The target was a DUF86 domain-containing protein from Thermoactinomycetaceae.

Target sequence: MVYDVDVERIEKQLEHLEQCAIVLERLGEGPSNTEDRFALERALHLAVECMIDVGTAMIDGFIMRDPGGYLDIVDILLDEKVIDSKVGNRVKEHVHLRDRLVRYYTEVDLDELKPFLKDSGLYREFRVQVQDYLKREL

Starting minibinder: ERLKKENGRLQIVKIEYDKEKKVYIMIVEKYRNGRLIQRIEKEATEEEFEKFKALFLRYLERYPELYEVYISDKGEKGGKIIHYRIR

Structure prediction before any mutation:
Amino acid sequence: MVYDVDVERIEKQLEHLEQCAIVLERLGEGPSNTEDRFALERALHLAVECMIDVGTAMIDGFIMRDPGGYLDIVDILLDEKVIDSKVGNRVKEHVHLRDRLVRYYTEVDLDELKPFLKDSGLYREFRVQVQDYLKREL
Amino acid sequence: ERLKKENGRLQIVKIEYDKEKKVYIMIVEKYRNGRLIQRIEKEATEEEFEKFKALFLRYLERYPELYEVYISDKGEKGGKIIHYRIR
Repeated sequence: MVYDVDVERIEKQLEHLEQCAIVLERLGEGPSNTEDRFALERALHLAVECMIDVGTAMIDGFIMRDPGGYLDIVDILLDEKVIDSKVGNRVKEHVHLRDRLVRYYTEVDLDELKPFLKDSGLYREFRVQVQDYLKREL
Repeated sequence: ERLKKENGRLQIVKIEYDKEKKVYIMIVEKYRNGRLIQRIEKEATEEEFEKFKALFLRYLERYPELYEVYISDKGEKGGKIIHYRIR
């Protein structure tokens, strides 16, 4: 078989993504203190890193197009039908938030974070769609 | 419409049928700014060949400035070679 997919790496990152989903759910309607605020920020940041690393492993293993950056990784996953447009479009919004968390972390306020609390389901949909792709193609 | 990224990214794909081995040989070379960063060489079955042919022709159509694709199918009657290239 021509494909050389690091499934162990992918599954490990999907497991971490699940932990991020759990953190979002625990925070409910939003953080009420600084420690929970930091947990939210880290979970959102880490979730993006996990999804991007999964995407990179998919691209390398399935010999997909060479990406130019995080958003382009999501575009490749969309183009190859690894994820659907609903998942991909929302993941791009998470990538944009991650850029703000990394570069402008003192300026990101709670109103900017709160809309993402509902996205634990997104992380699980991403996992299911990736795992379904692996079953179809391996 | 997404803008294509041309920051020196190029993939050169060559798929050739090896008559002696009776398999396809696929070579994928990824370049960034003229430097080879990855080279993949693999034998492919006929089924895998059809999948990769469809994939790389789609990439060439959609991203013509990021790809060069050279495909030689099984030569029949004189060993004709079919090349897919866009300038």

Every structure and binding outcome here came from computational prediction, and none was measured.

The first step, R2N+K30N+F52L+L55W, lowered predicted affinity, and the variant could not be placed reliably on the target. In the starting binder, F52 on helix 2 had rested against the target's V2, Y3 and I63, while the other changed positions made little or no contact. Leucine may have covered that hydrophobic patch less well, or tryptophan may have crowded it. The starting design remained the incumbent.

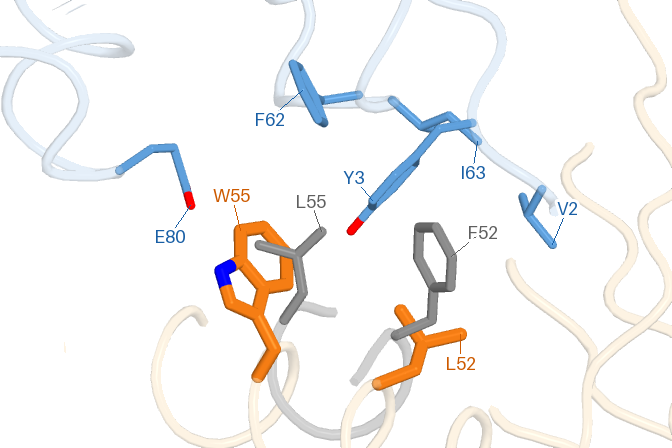
F52L+L55W laid onto the earlier pose near target V2, Y3, I63 and E80, with old side chains gray, new ones orange and target residues blue. Throughout, dashed lines are the polar contacts of just the one model drawn; the text counts only contacts that most of the models share.

Next came Q38K, on strand 3, which was predicted to strengthen binding. The glutamine had no steady partner, whereas the lysine's positive charge formed a salt bridge with the target's D60. Elsewhere, the binder's R9 gained a salt bridge with target D72. Pairing these acidic side chains was the likely benefit, and the Q38K variant became the incumbent.

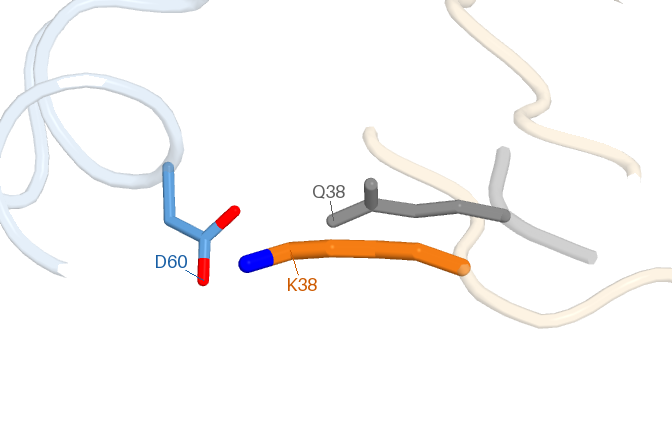
Q38K beside target D60.

R9P+V28K+F52D+R62I came out far behind in the prediction, with no dependable pose. The binder's R9, on strand 1, had lain along target D66, P67 and G68, hydrogen-bonding to the backbone and pairing with D72. Proline offered neither that reach nor that charge, and it suits strands poorly. The step also put charges where binder V28 and F52 had met target I63, and removed binder R62's salt bridge to target D79. Any of these could have hurt.

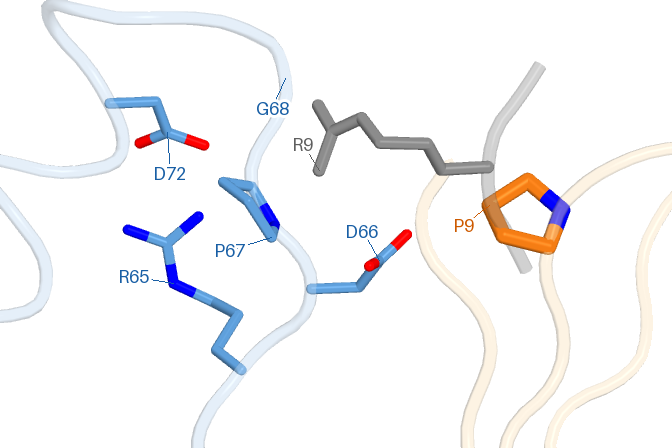
R9P overlaid on the earlier pose, with target R65, D66, P67, G68 and D72.

With K38R+K42R+K51L+Y67E, predicted affinity was much lower and the binder's placement uncertain. The arginines preserved their positions' charges. Leucine on helix 2, however, could not reproduce binder K51's hydrogen bond to target Y3 or its salt bridge to target E137. That was one plausible cost, though the step did not separate it from the other changes.

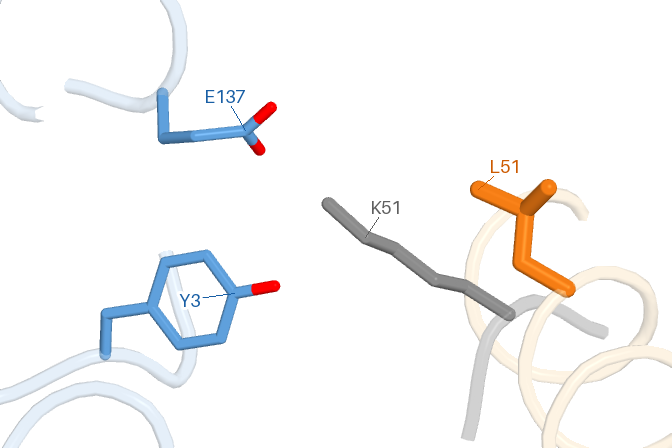
K51L set on the earlier pose beside target Y3 and E137.

Q11R+R32F+F52M+Y59N was predicted to bind far more weakly, and no convincing complex emerged. On helix 2, the binder's Y59 had pressed against target M64, R65 and E80, with hydrogen bonds to E80 and the R65 backbone. Asparagine was probably too small to do all of that. R32F also removed the charge that had paired with target D66, and F52M took a ring out of the hydrophobic patch.

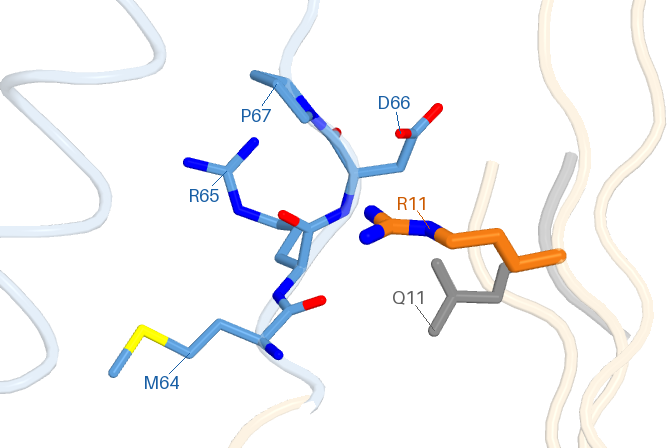
Q11R superimposed on the earlier pose, with target M64, R65, D66 and P67.

The step Q11E+K42R gave a much higher predicted affinity. In the incumbent, Q11 on strand 1 had only grazed the target's loop from M64 to D66; glutamate settled against D66 and hydrogen-bonded to its backbone. On strand 3, arginine kept the lysine's packing against target V2 and added a hydrogen bond to the V2 backbone and a salt bridge to target D4, while binder E48 lost its own bond to that backbone. Arginine's broad, donor-rich tip may have suited this spot, but neither change was tested alone. Both were carried forward.

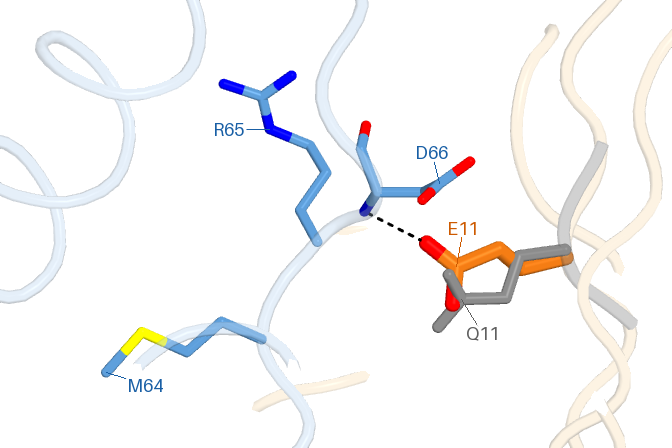
Q11E with target M64, R65 and D66.

E47K left predicted affinity about the same. Neither side chain at this helix 2 position made lasting contact with the target, which probably explained why reversing the charge mattered so little. The incumbent kept E47.

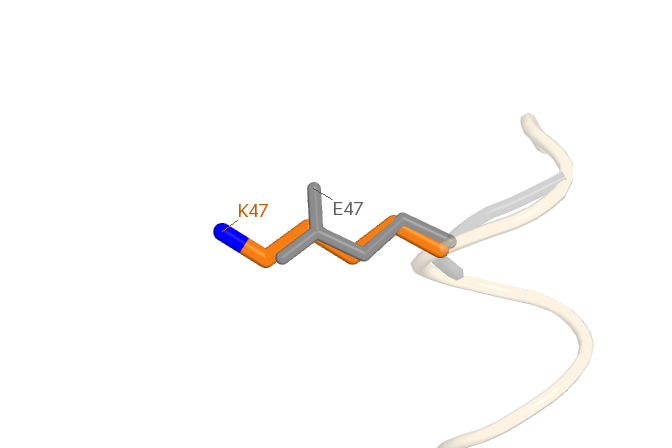
E47K, with no target residue near enough to draw.

L3K+F52M was predicted to weaken binding greatly, leaving no trustworthy pose. The binder's L3, on helix 1, had no steady contact with the target, so suspicion fell on F52. A flexible methionine may have been a poor substitute for a flat ring against target V2, Y3 and I63, although an effect of L3K on the binder's fold remained possible.

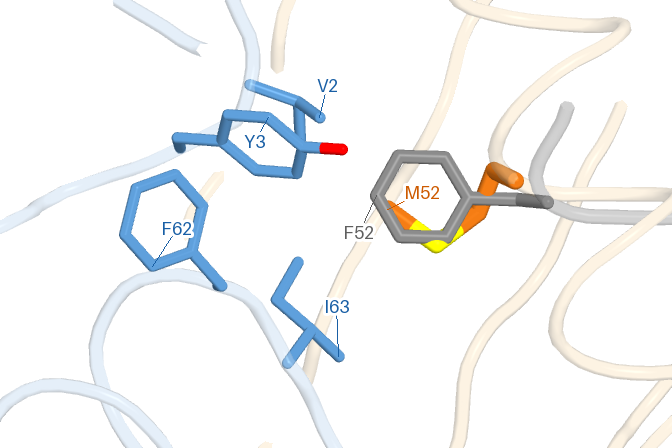
F52M among target V2, Y3, F62 and I63.

For V28Q+K51F, predicted affinity fell sharply and the binding arrangement was unresolved. Binder V28, on strand 2, had given target I63 a nonpolar neighbour, and glutamine made that neighbour polar. Phenylalanine, meanwhile, could not supply K51's polar links to target Y3 and E137. Either mismatch could have been responsible.

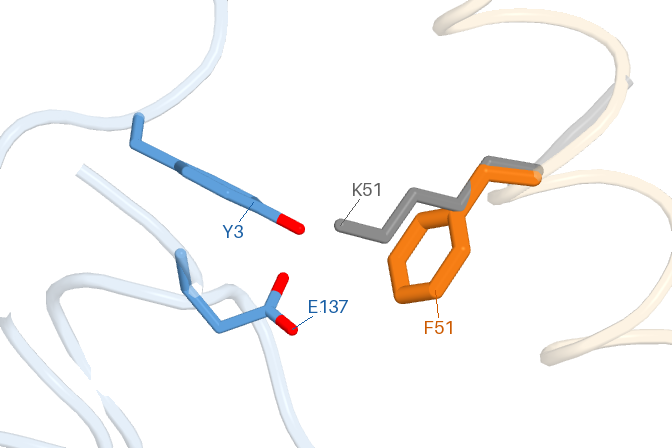
K51F placed on the earlier pose near target Y3 and E137.

K30L+I37L+E48V+Y67R landed far behind the incumbent in the prediction, without a reliable pose. Binder K30, on strand 2, had donated a hydrogen bond to the target's M64 backbone, which a leucine side chain cannot do. Binder Y67, on strand 4, had leaned on target R65, so an arginine there might have brought like charges together. The step also altered the side chain at binder position 48, next to target V2.

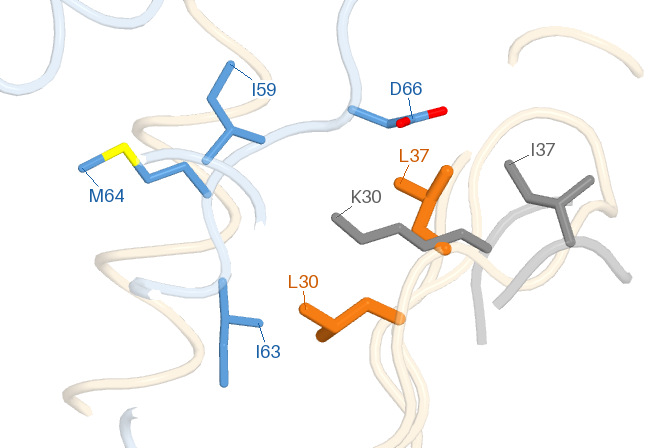
K30L+I37L on the earlier pose, with target I59, I63, M64 and D66.

Then came E6T+K30Y+R32L+L55A, predicted to bind much more weakly. Its position on the target was unclear, so the only clues were the old contacts. Binder K30 had bonded to the target's M64 backbone and touched D66, and binder R32 had formed a salt bridge with that same aspartate. Stripping these positive charges from strand 2 beside an acidic residue seemed a likely cause.

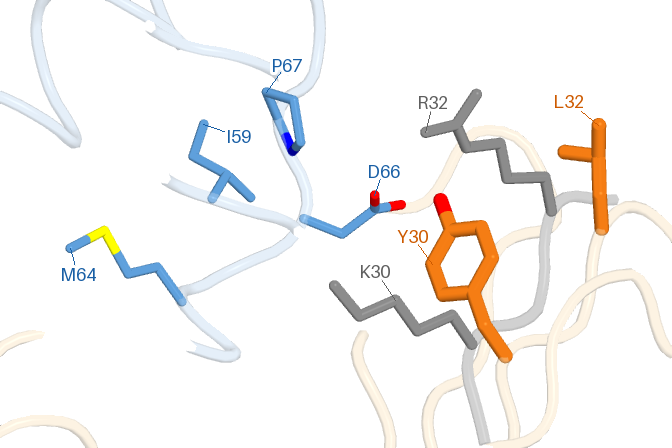
K30Y+R32L mapped onto the earlier pose beside target I59, M64, D66 and P67.

The single change E48D, on helix 2, made predicted affinity much lower. The glutamate had lain against target V2, and with aspartate the complex no longer took a dependable form. The charge was unchanged and the side chain just one methylene shorter. Reduced packing around V2 may have contributed, but the contacts did not explain so large an effect.

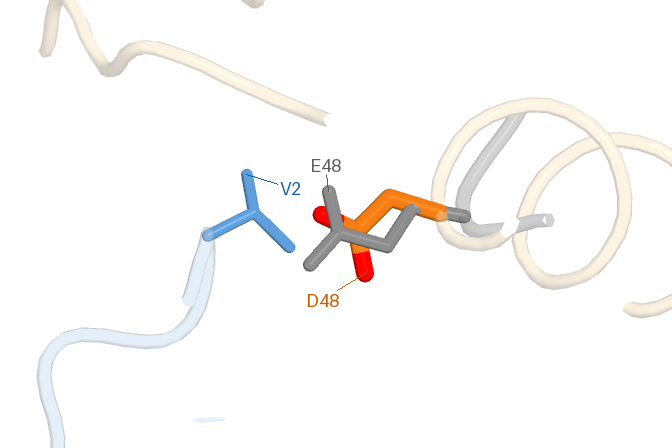
E48D next to target V2.

K4I+L55W was predicted to weaken binding severely, and it gave no credible pose. Binder K4, on helix 1, had no steady target partner, and L55, on helix 2, only brushed target I63 and E80. Tryptophan at position 55 had now appeared in two losing variants, which suggested limited room, though other changes accompanied it each time.

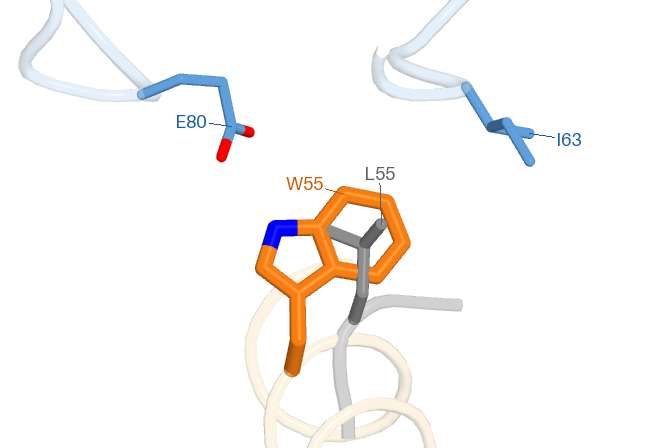
L55W laid over the earlier pose, with target I63 and E80.

A44L+E48D+L66M+S72A came out ahead in the prediction. On strand 3, leucine packed against target V2, which alanine had scarcely reached, and binder D48 also touched V2. In a binder loop, methionine gained a contact with target R65 that L66 had lacked, while position 72 on strand 4 stayed uninvolved. So E48D, very costly alone, was tolerated in this company, perhaps because the larger L44 supplied packing that the shorter acid gave up. Binder K30 lost its contact with target D66, R42 its salt bridge to target D4, and K51 its hydrogen bond to target Y3. Even so, all four changes entered the incumbent.

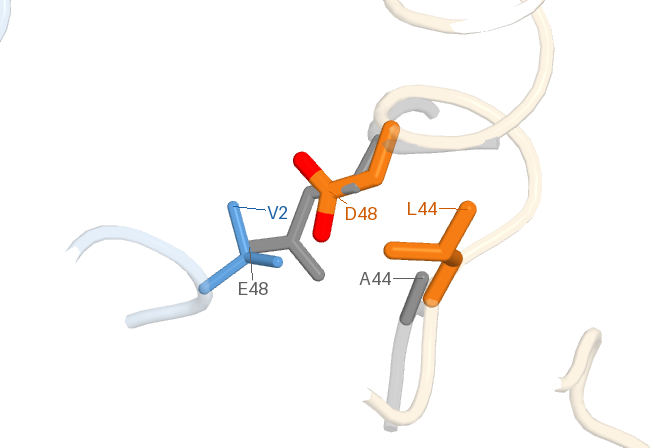
A44L+E48D around target V2.

With R32N+L55Q, the binder was predicted to bind far more weakly. Asparagine lost R32's salt bridge to target D66, while glutamine gained a hydrogen bond to the target's I63 backbone. Binder R9 now paired with target D66 but gave up its backbone hydrogen bond there and its contact with P67, and binder E11 sat close to D66's like charge. R32 may have been balancing that aspartate and leaving R9 free to lie along the loop.

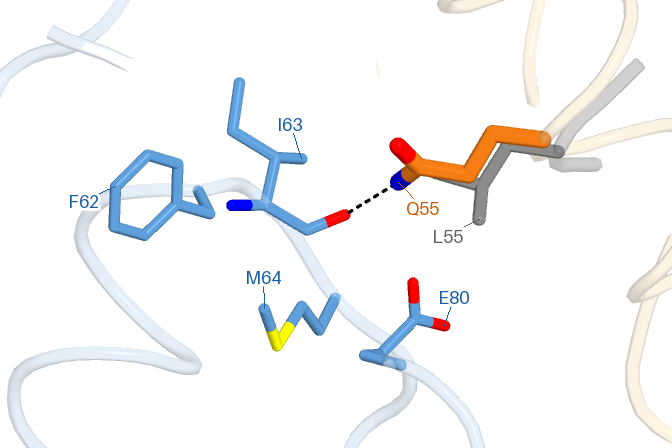
L55Q with target F62, I63, M64 and E80.

K38Q+D48E restored two starting residues, and predicted affinity was lower. Glutamate met target V2 just as aspartate had, but glutamine lost the salt bridge to target D60. Together with the earlier gain from Q38K alone, this pointed to the lysine's charge as the more likely loss.

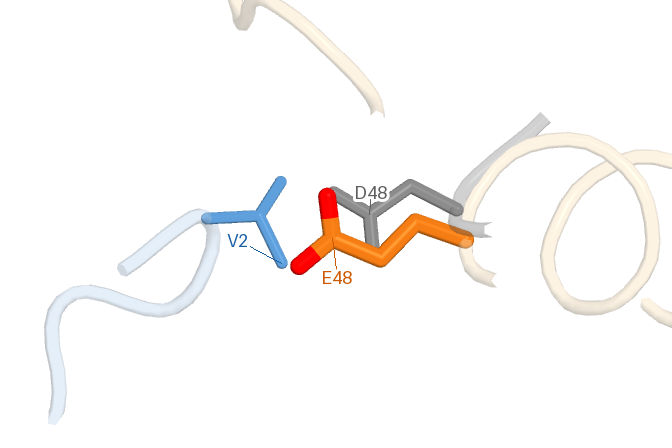
D48E beside target V2.

R9M+E43F+F52I+Y63F fell far behind in the prediction. Of R9's contacts along the target loop and with D72, methionine kept only packing against D66. Isoleucine at binder position 52 reached target V2 but no longer Y3 or I63. In the binder's loop, F63 still lay against target R65 but, lacking tyrosine's hydroxyl, lost the hydrogen bonds to R65 and D79. Position 43 remained marginal, and binder K30 and M66 lost contacts too. The interface had thinned in too many places to blame one change.

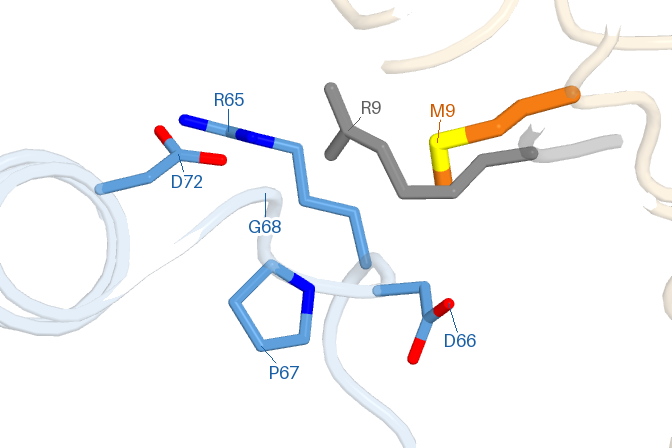
R9M with target R65, D66, P67, G68 and D72.

R58E, on helix 2, was predicted to weaken binding greatly. Arginine had formed a salt bridge with target E80, whereas glutamate found no steady partner, presumably repelled by the target's D79 and E80. The neighbouring binder residue Y59 also lost its packing against target M64 and E80 and its hydrogen bond to the R65 backbone. The salt bridge therefore seemed to help hold that tyrosine in place.

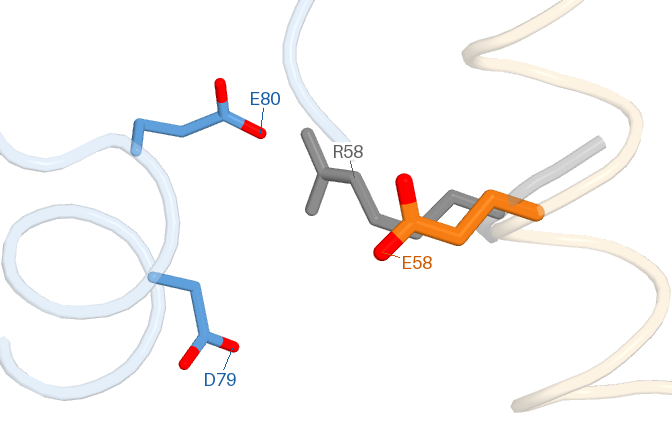
R58E near target D79 and E80.

R9T+E11G+D48E+L55V had a much lower predicted affinity and no well-defined pose. Binder R9 and E11 had both hydrogen-bonded to the target's D66 backbone. Threonine lacked the length and charge to pair with target D72, and glycine removed a side chain altogether and may have loosened strand 1. These looked the likeliest causes, though the helix 2 changes could have contributed.

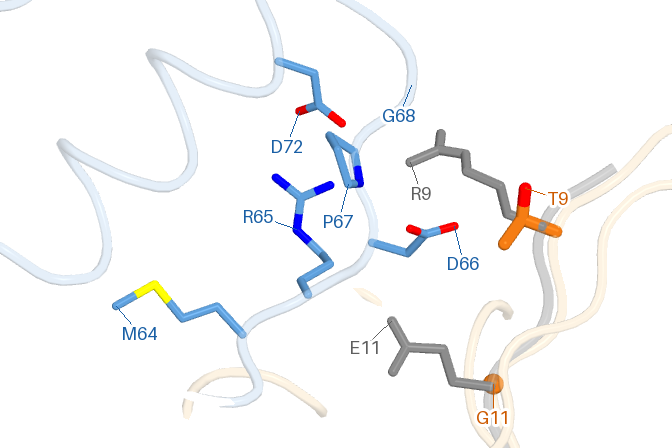
R9T+E11G overlaid on the earlier pose, with target M64 through G68 and D72.

The best design overall was thus the incumbent carrying Q11E+Q38K+K42R+A44L+E48D+L66M+S72A. It was predicted to bind far more tightly than the starting design, with a confidently modelled interface.

Its sequence: ERLKKENGRLEIVKIEYDKEKKVYIMIVEKYRNGRLIKRIERELTEEDFEKFKALFLRYLERYPEMYEVYIADKGEKGGKIIHYRIR

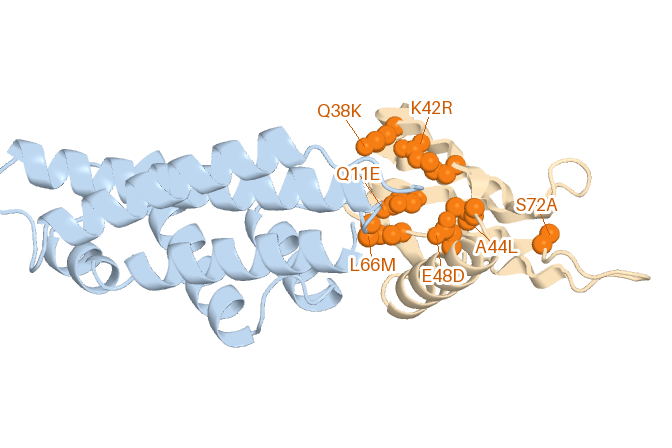
The whole final complex, with the target pale blue, the binder pale orange and side chains that differ from the start as orange spheres.

So what did this target want? The predictions favored positive side chains facing its acids: binder K38 at target D60, R32 at D66, R9 at D72, R62 at D79 and R58 at E80. Single changes supported K38 and R58 directly, while the case for the others rested on contacts and combined changes.

They also favored close packing over the target's V2, Y3 and I63, with an aromatic F52 flanked by the binder's nonpolar I40 and L44. Exposed target backbone was met by long polar side chains, with binder R42 at target V2, K30 at M64, and R9 and E11 at D66. Around target R65, the preferred binder offered Y59, Y63, M66 and Y67, with Y59 and Y63 adding hydrogen bonds to their packing.

The predictions argued against an acid at binder position 58, and against shortening E48 on its own. Every variant that replaced F52, R32 or R9 also fell behind, as did every one that altered the lightly contacting L55, though always alongside other changes. The favored binder kept its ring on the hydrophobic patch, its hydrogen bonds to the loop backbone and its positive charges opposite the target's acids.